Designing a minibinder for a Comamonadaceae GAF domain-containing protein

Target, a GAF domain-containing protein from Comamonadaceae: MLDIDLTAPTTLLRSVLATGGIVPALALLNDRTQFRFTAIYKLSGEVMRAAHAFDRDSEYRTWLKVVPLGRSFCQHAVEHGEFVTSHASKDQRLMNRPYAGFVESYYGQLLVRNGTPYGTFIHFDLEPRSIGAPEVSFLREVIPQFLDYLD

Starting binder, 72 residues: MSEEERKEQRVLIKLLAKALRNQGVKVDENVIKNFKKMSPENLKAVVKDLMSNFYSPEEIEKYIKEAFKEAQ

Predicted complex (target, then binder):
Amino acid sequence: MLDIDLTAPTTLLRSVLATGGIVPALALLNDRTQFRFTAIYKLSGEVMRAAHAFDRDSEYRTWLKVVPLGRSFCQHAVEHGEFVTSHASKDQRLMNRPYAGFVESYYGQLLVRNGTPYGTFIHFDLEPRSIGAPEVSFLREVIPQFLDYLD
Amino acid sequence: MSEEERKEQRVLIKLLAKALRNQGVKVDENVIKNFKKMSPENLKAVVKDLMSNFYSPEEIEKYIKEAFKEAQ
């Protein structure tokens, strides 16, 4: 029995990465969701730097390039490997985070390269959004493909 | 939210939007809407973070002080 559904999107992502690079691959993954933004952030000391970002509506995300790790939702993804919130302003884990009233939904997955935390892959939005378990499982499987293309 | 907090919020949003637009960064209505949901304390922290992409800490403090002075 072939697993065509899992093989086809995994193979497509690999092809898009090889031929178009990281941002077109972020766009491909973004199109599977309702989130406005998809990005890869790199850990750099105490801050998260946007290594690559995609905004389905515009390119305004450039102002989020440098975020202190302690104030970013990415801190939770780094500490636990993964973090999800559908409505950040109502999430008790985020009550004292300055961005919780600005960013309302977030999915983040820790990227590890050679046993060392590299950064995070994230989907996020200014509106409440959710992500289902099947999509999360798919992302866990395919996100490592980015590592060979990241500096 | 108090009248003073609303005034402070408006000053900070105007400063940030001007600073971002001066650098060629688009500030759409969804961004402005979500800034308006934030307390002045949280908004000030986010303003400093975002402006730090373009300005030194000293410049940011100067611009914030000037923005509040102009509003008064």
């Amino acid at each position: 029995m072939l697993d065509i559904d899992l093989t086809a999107p995994t193979t497509l992502l690999r092809s898009v990465l090889a031929t178009g690079g990281i941002v077109p691959a972020l766009a491909l993954l973004n199109d599977r969701t309702q989130f406005r933004f998809t990005a890869i952030y790199k850990l750099s000391g105490e801050v998260m730097r946007a290594a690559h970002a995609f905004d389905r509506d515009s390119e305004y995300r450039t102002w989020l390039k440098v975020v202190p790790l302690g104030r970013s939702f990415c801190q939770h993804a780094v500490e636990h490997g993964e973090f999800v919130t559908s409505h950040a302003s109502k999430d008790q884990r985020l009550m004292n985070r300055p961005y919780a009233g600005f960013v309302e939904s977030y999915y983040g997955q820790l990227l590890v390269r050679n046993g060392t935390p590299y950064g995070t892959f994230i989907h996020f939005d200014l509106e409440p959004r959710s992500i289902g378990a099947p999509e999360v499982s798919f992302l866990r499987e395919v996100i490592p493909q980015f590592l060979d293309y990241l500096d | 939210m108090s009248e003073e907090e609303r005034k402070e919020q408006r000053v900070l949003i105007k400063l940030l939007a001007k600073a971002l637009r001066n650098q060629g960064v688009k500030v759409d209505e969804n961004v402005i809407k979500n800034f308006k949901k934030m307390s002045p304390e949280n908004l000030k922290a986010v303003v400093k973070d975002l402006m730090s992409n373009f300005y030194s800490p000293e410049e940011i403090e100067k611009y914030i002080k000037e923005a509040f002075k102009e509003a008064q």

The site is mostly loops. It includes the target's stretch from S58 to P68, with R71, P98, Y99, G101 and F102 and an outlying set of R36, E104, L126 and E127. All structures and binding changes here are computational predictions, unconfirmed by measurement. Every substitution is made in the binder and judged against the baseline, the best design so far.

Design 1. Problem: In helix 3, A45 and V46 touch target P98, with V46 also reaching Y99. Binder D49 pairs with target R71 and hydrogen-bonds to Y99, while L50 rests on target W63 and L64. What follows from A45T, V46T, D49N and L50K together? Solution: Predicted affinity falls sharply, and no reliable pose emerges. Losing a salt bridge while making a hydrophobic face polar may be responsible, but the four effects cannot be separated.

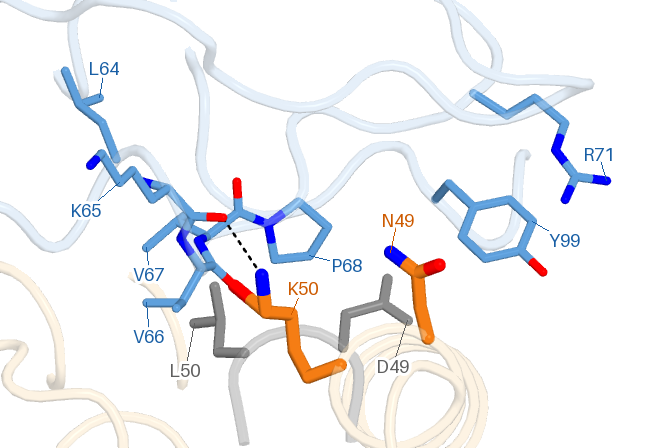
L50K and D49N near target L64, R71 and Y99, with old side chains gray, new ones orange and target residues blue. The close-ups each come from a single predicted structure, whose polar contacts are dashed; the text counts only contacts that most of the models share.

Design 2. Problem: V31 in helix 2 touches target F102 and L126, and loop residue N53 hydrogen-bonds to the target's W63 backbone. With A45 still on target P98 and L50 on W63 and L64, how does combining V31I, A45Q, L50F and N53D fare? Solution: It is predicted to bind far better and becomes the baseline. I31 meets target T62 and F102, Q45 meets R71, F50 meets L64, and D53 touches V66 and pairs with target R49. Binder V25 moves from target W63 to T62, and K26 gains contact with Y60 and a backbone hydrogen bond to R61. Fuller packing and a better-seated loop may explain the gain, though no single substitution can be credited.

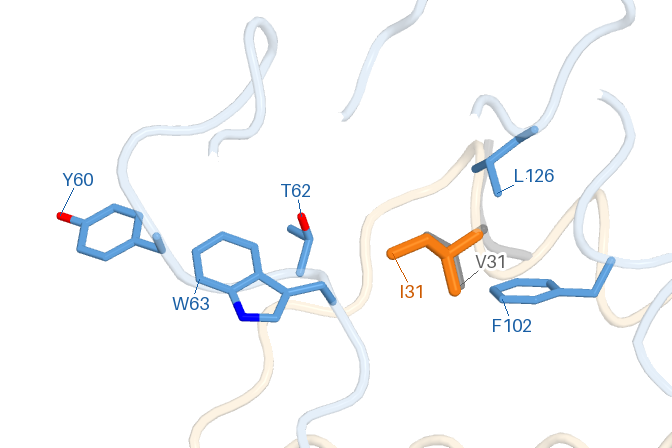
V31I beside target T62, F102 and L126.

Design 3. Problem: I31 lies against target T62 and F102. What does I31E do? Solution: It is predicted to impair binding severely, leaving no dependable pose. A carboxylate probably pays too much to shed water in this nonpolar spot.

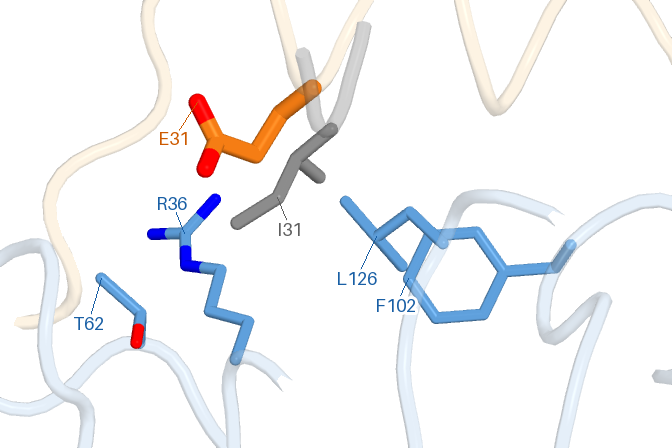
I31E laid onto the earlier pose, near target T62 and F102.

Design 4. Problem: L16 in helix 1 has no lasting contact with the target. Does L16Y matter? Solution: The design underperforms badly in silico, and its placement is uncertain. Contacts do not explain this, although a bulky ring might disturb the binder's own helix packing.

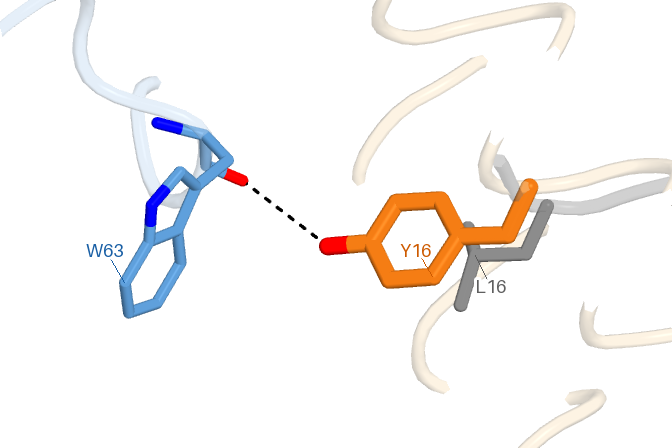
L16Y with target W63.

Design 5. Problem: K33 in helix 2 forms a salt bridge with target E127. How does K33L compare? Solution: Predicted affinity drops steeply, with no trustworthy pose. Leucine cannot pair with glutamate, which suggests that the positive charge helps hold this helix on the target.

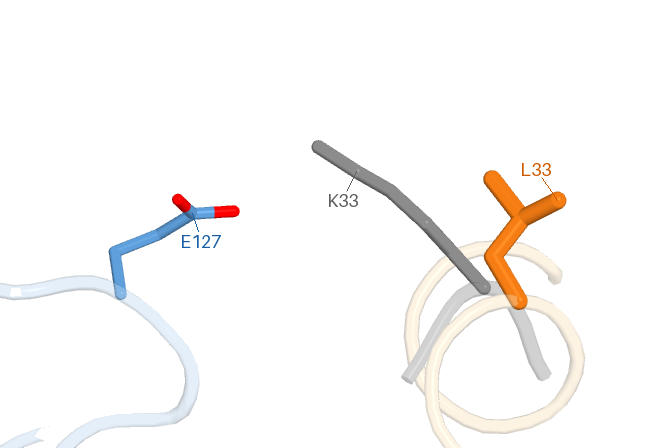
K33L beside target E127.

Design 6. Problem: In helix 2, I31, N34 and F35 all touch target F102. N34 also hydrogen-bonds to the target backbone at F102 and L126, and K33 pairs with E127. What happens with I31L, K33R, N34S and F35A? Solution: The set is predicted to be very harmful. R33 keeps the salt bridge, but S34 lacks the hydrogen bonds, and L31 and A35 only graze target F102. Binder K26 also loses its hold on target Y60 and R61. A looser fit around F102 is a plausible collective cause.

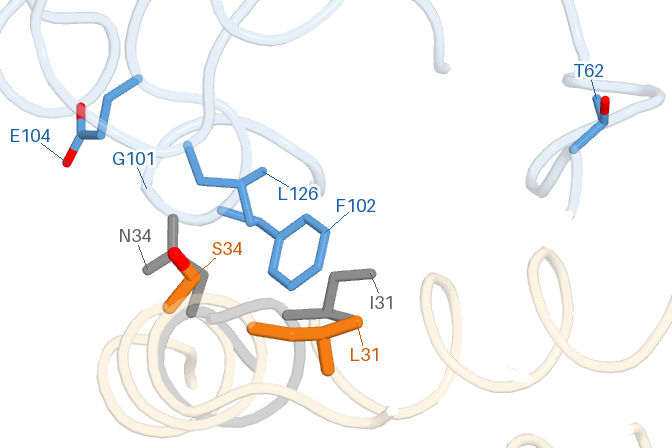
N34S and I31L near target T62, F102 and L126.

Design 7. Problem: D28, in the loop after helix 1, pairs with target R36. What is the effect of D28L? Solution: The binder is predicted to bind much worse. L28 merely brushes target R36 and E59. Binder K26 gains a salt bridge to E59, but both Q23 and K26 lose their hydrogen bonds to target R61. The aspartate's charge pair probably helps position the loop.

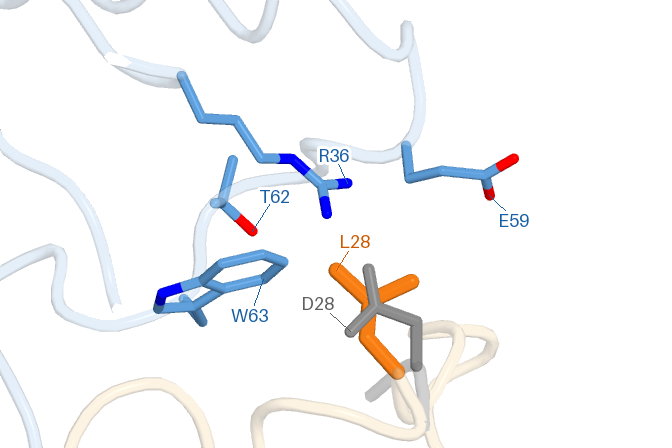
D28L near target R36 and E59.

Design 8. Problem: V25, K26 and I31 all touch target T62. K26 also contacts target Y60 and the R61 backbone, I31 contacts F102, and Q45 lies against R71. How do V25I, K26V, I31L and Q45E perform together? Solution: They underperform heavily in silico and yield no convincing pose. Reshaping several neighbours of target T62 may spoil the fit, but the responsible change is unknown.

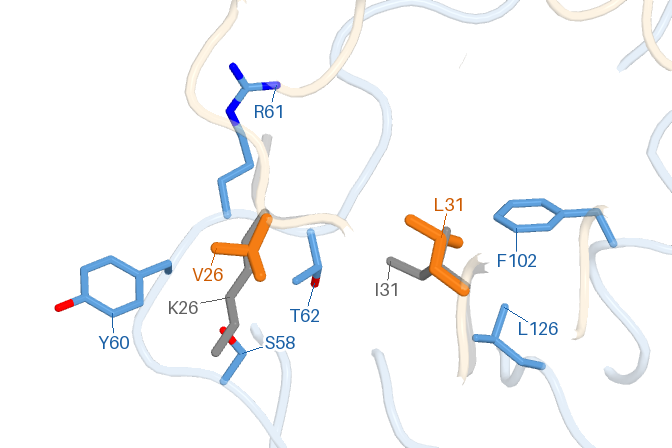
I31L and K26V laid onto the earlier pose, near target Y60, R61, T62 and F102.

Design 9. Problem: The baseline retains the salt bridge from D28 to target R36. What does D28W bring? Solution: Predicted affinity falls a long way. W28 touches and hydrogen-bonds to target E59, yet the R36 pairing and the loop's hydrogen bonds to R61 disappear. As with leucine, new contacts apparently cannot replace the arrangement that aspartate supports.

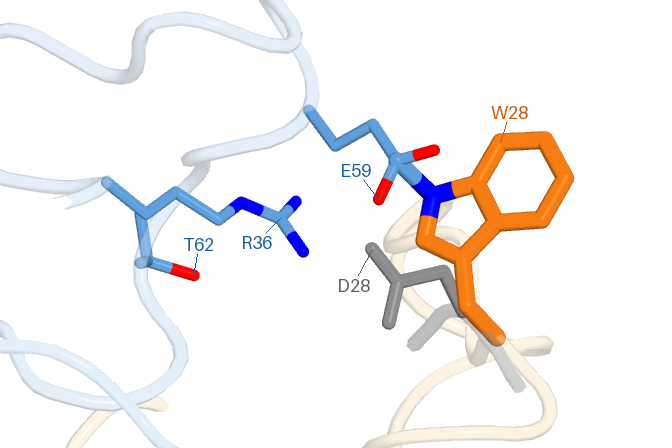
D28W near target R36 and E59.

Design 10. Problem: Q23 in helix 1 hydrogen-bonds through its backbone to target R61. How does the similarly sized Q23E fare? Solution: It is predicted to impair binding greatly. E23 makes no lasting target contact, and binder D53 leaves target V66. The lost hydrogen bond used the backbone, so the contacts offer no direct explanation. The added charge may shift the pose.

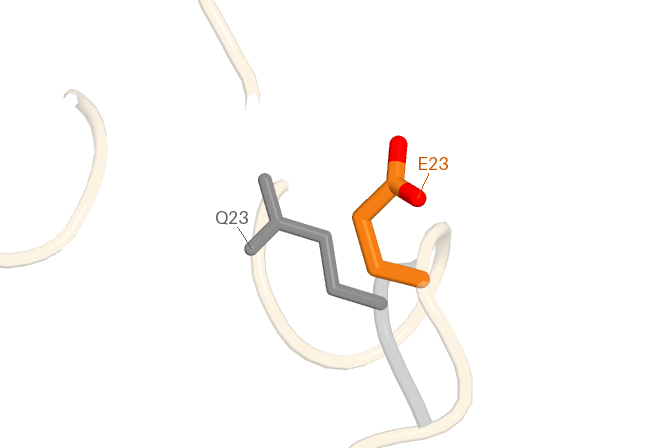
Q23E, with the old binder laid onto the new pose and no target residue near enough to draw.

Design 11. Problem: Loop residue V25 sits against target T62. What comes of V25Q? Solution: This design is predicted to bind far worse. Q25 only skims target Y60 and R61, and binder Q23 and K26 lose their hydrogen bonds to R61. A polar amide seems poorly suited to seating the loop here.

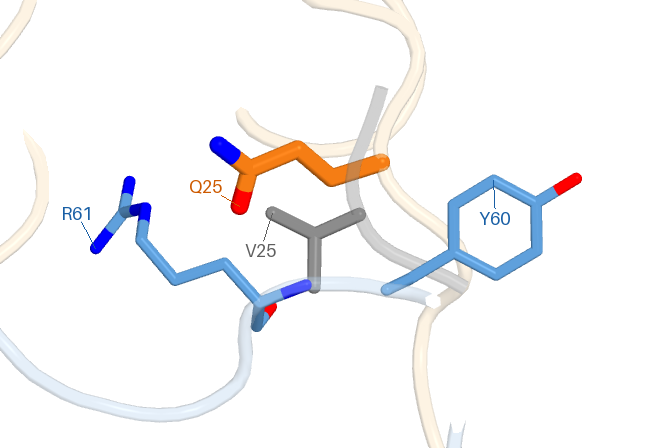
V25Q near target Y60 and R61, with the old binder laid onto the new pose.

Design 12. Problem: F35 in helix 2 rests on target F102. What does F35I change? Solution: Predicted affinity declines sharply, and the pose becomes unreliable. Hydrophobicity alone appears insufficient, perhaps because branched isoleucine lacks the ring's reach and flat face.

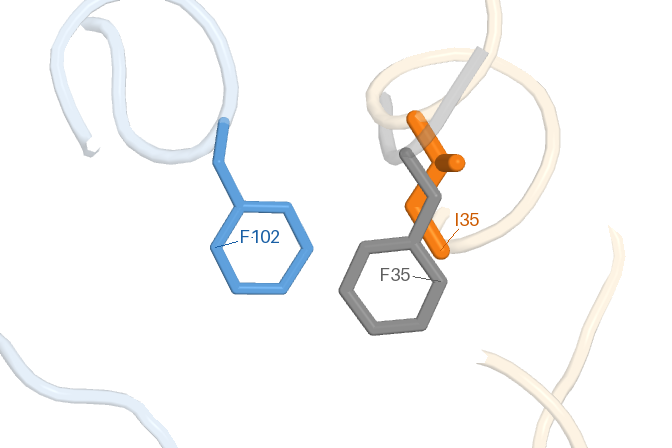
F35I beside target F102.

Design 13. Problem: V25 still contacts target T62. What comes of V25M? Solution: It outperforms the baseline in silico and replaces it. M25 spreads across target R61, T62, W63 and L64, while binder L20 gains contact with L64 and D53 loses V66. Methionine is long and flexible like glutamine but nonpolar, which probably lets it settle along this loop.

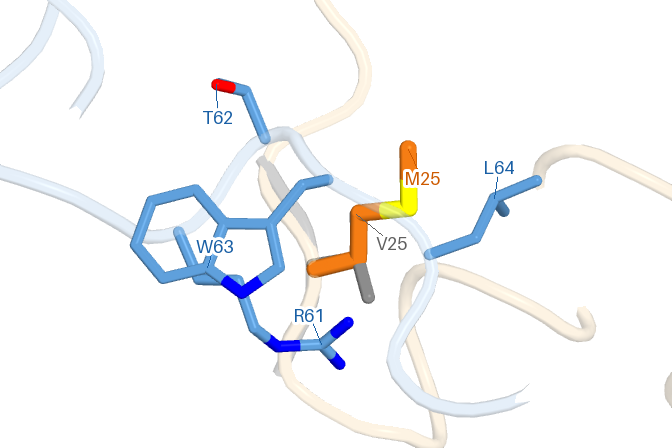
V25M beside target R61, T62, W63 and L64.

Design 14. Problem: In the baseline carrying M25, F35 remains on target F102. How does F35R do? Solution: It is predicted to be very harmful, and no credible pose results. Arginine can stack on aromatic rings, but its charge probably fits this hydrophobic patch poorly. Together with isoleucine's result, this points to a preference for an aromatic side chain.

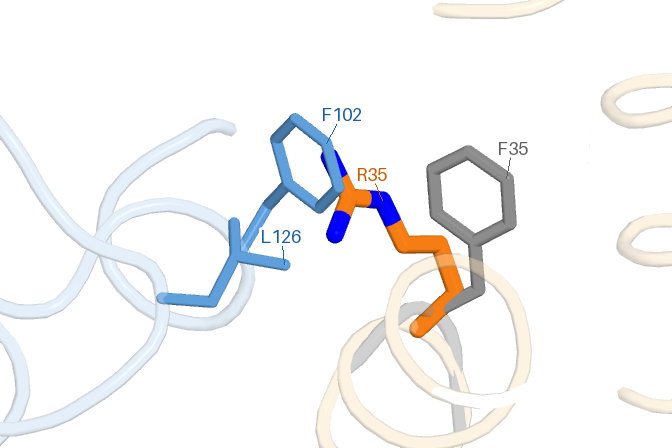
F35R laid onto the earlier pose, near target F102 and L126.

Design 15. Problem: M38, in the loop between helices 2 and 3, covers target G101 and F102. What follows from M38P? Solution: Much worse binding is predicted, without a dependable pose. Proline has less reach and restricts the backbone, so it may both uncover the patch and distort the loop.

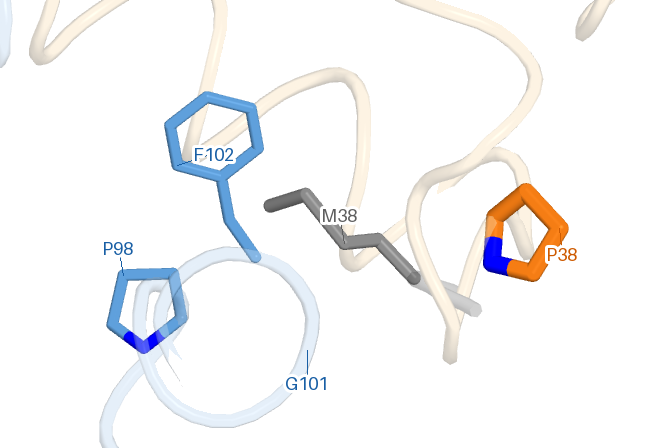
M38P near target P98, G101 and F102.

Design 16. Problem: G24 grazes target R61, M25 spans R61 to L64, F35 touches F102, and N42 in helix 3 touches P98. How do G24S, M25D, F35I and N42L fare together? Solution: Predicted affinity plummets, and placement is again uncertain. F35I was already unfavorable alone, and D25 puts a charge where methionine packed. Both may contribute, while the effects of G24S and N42L remain unknown.

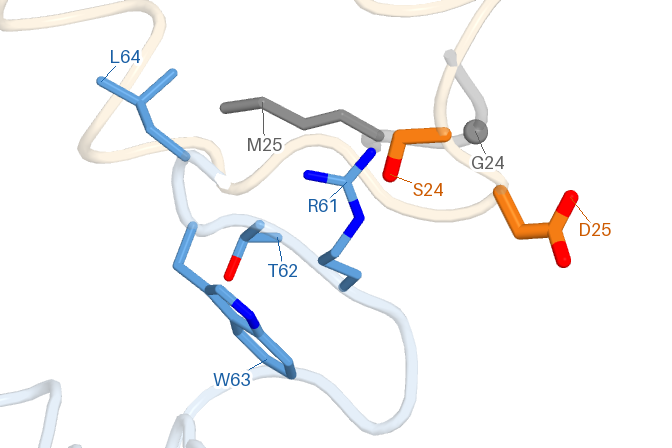
M25D and G24S laid onto the earlier pose, near target R61, T62, W63 and L64.

The best overall is design 13, which carries V25M, V31I, A45Q, L50F and N53D. It has a confidently modelled interface and is predicted to bind far better than the start.

Final binder: MSEEERKEQRVLIKLLAKALRNQGMKVDENIIKNFKKMSPENLKQVVKDFMSDFYSPEEIEKYIKEAFKEAQ

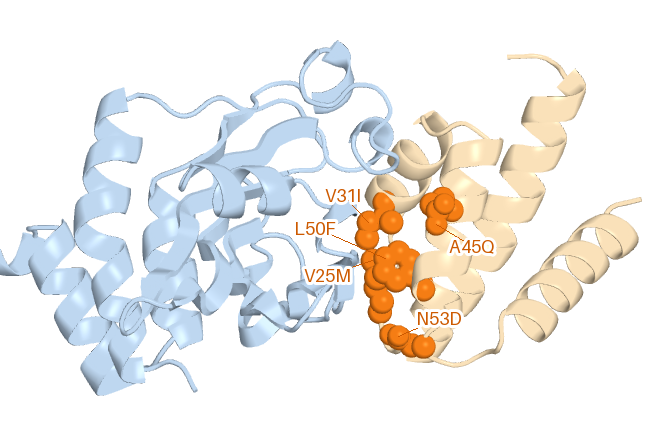
The final complex, with the target pale blue, the binder pale orange and side chains that differ from the start as orange spheres.

The predictions favor a binder that surrounds target F102 with nonpolar side chains: isoleucine at 31, an aromatic ring at 35 and methionine at 38, with N34 hydrogen-bonding to the nearby target backbone. Along target R61 to L64, they favor a long, flexible, nonpolar residue at 25, with the backbones of binder Q23 and K26 bonded to R61. Helix 3 covers target L64 and Y99 with V46 and F50, although these positions were varied only in combinations.

Complementary charges complete the modelled interface: binder D28 with target R36, K33 with E127, K37 with E104, and D49 with R71. The first two have support from single substitutions. The predictions disfavor replacing those two charges with hydrophobic groups, adding charge at 23, 31 or 35, and placing a polar residue at 25, proline at 38 or tyrosine at 16.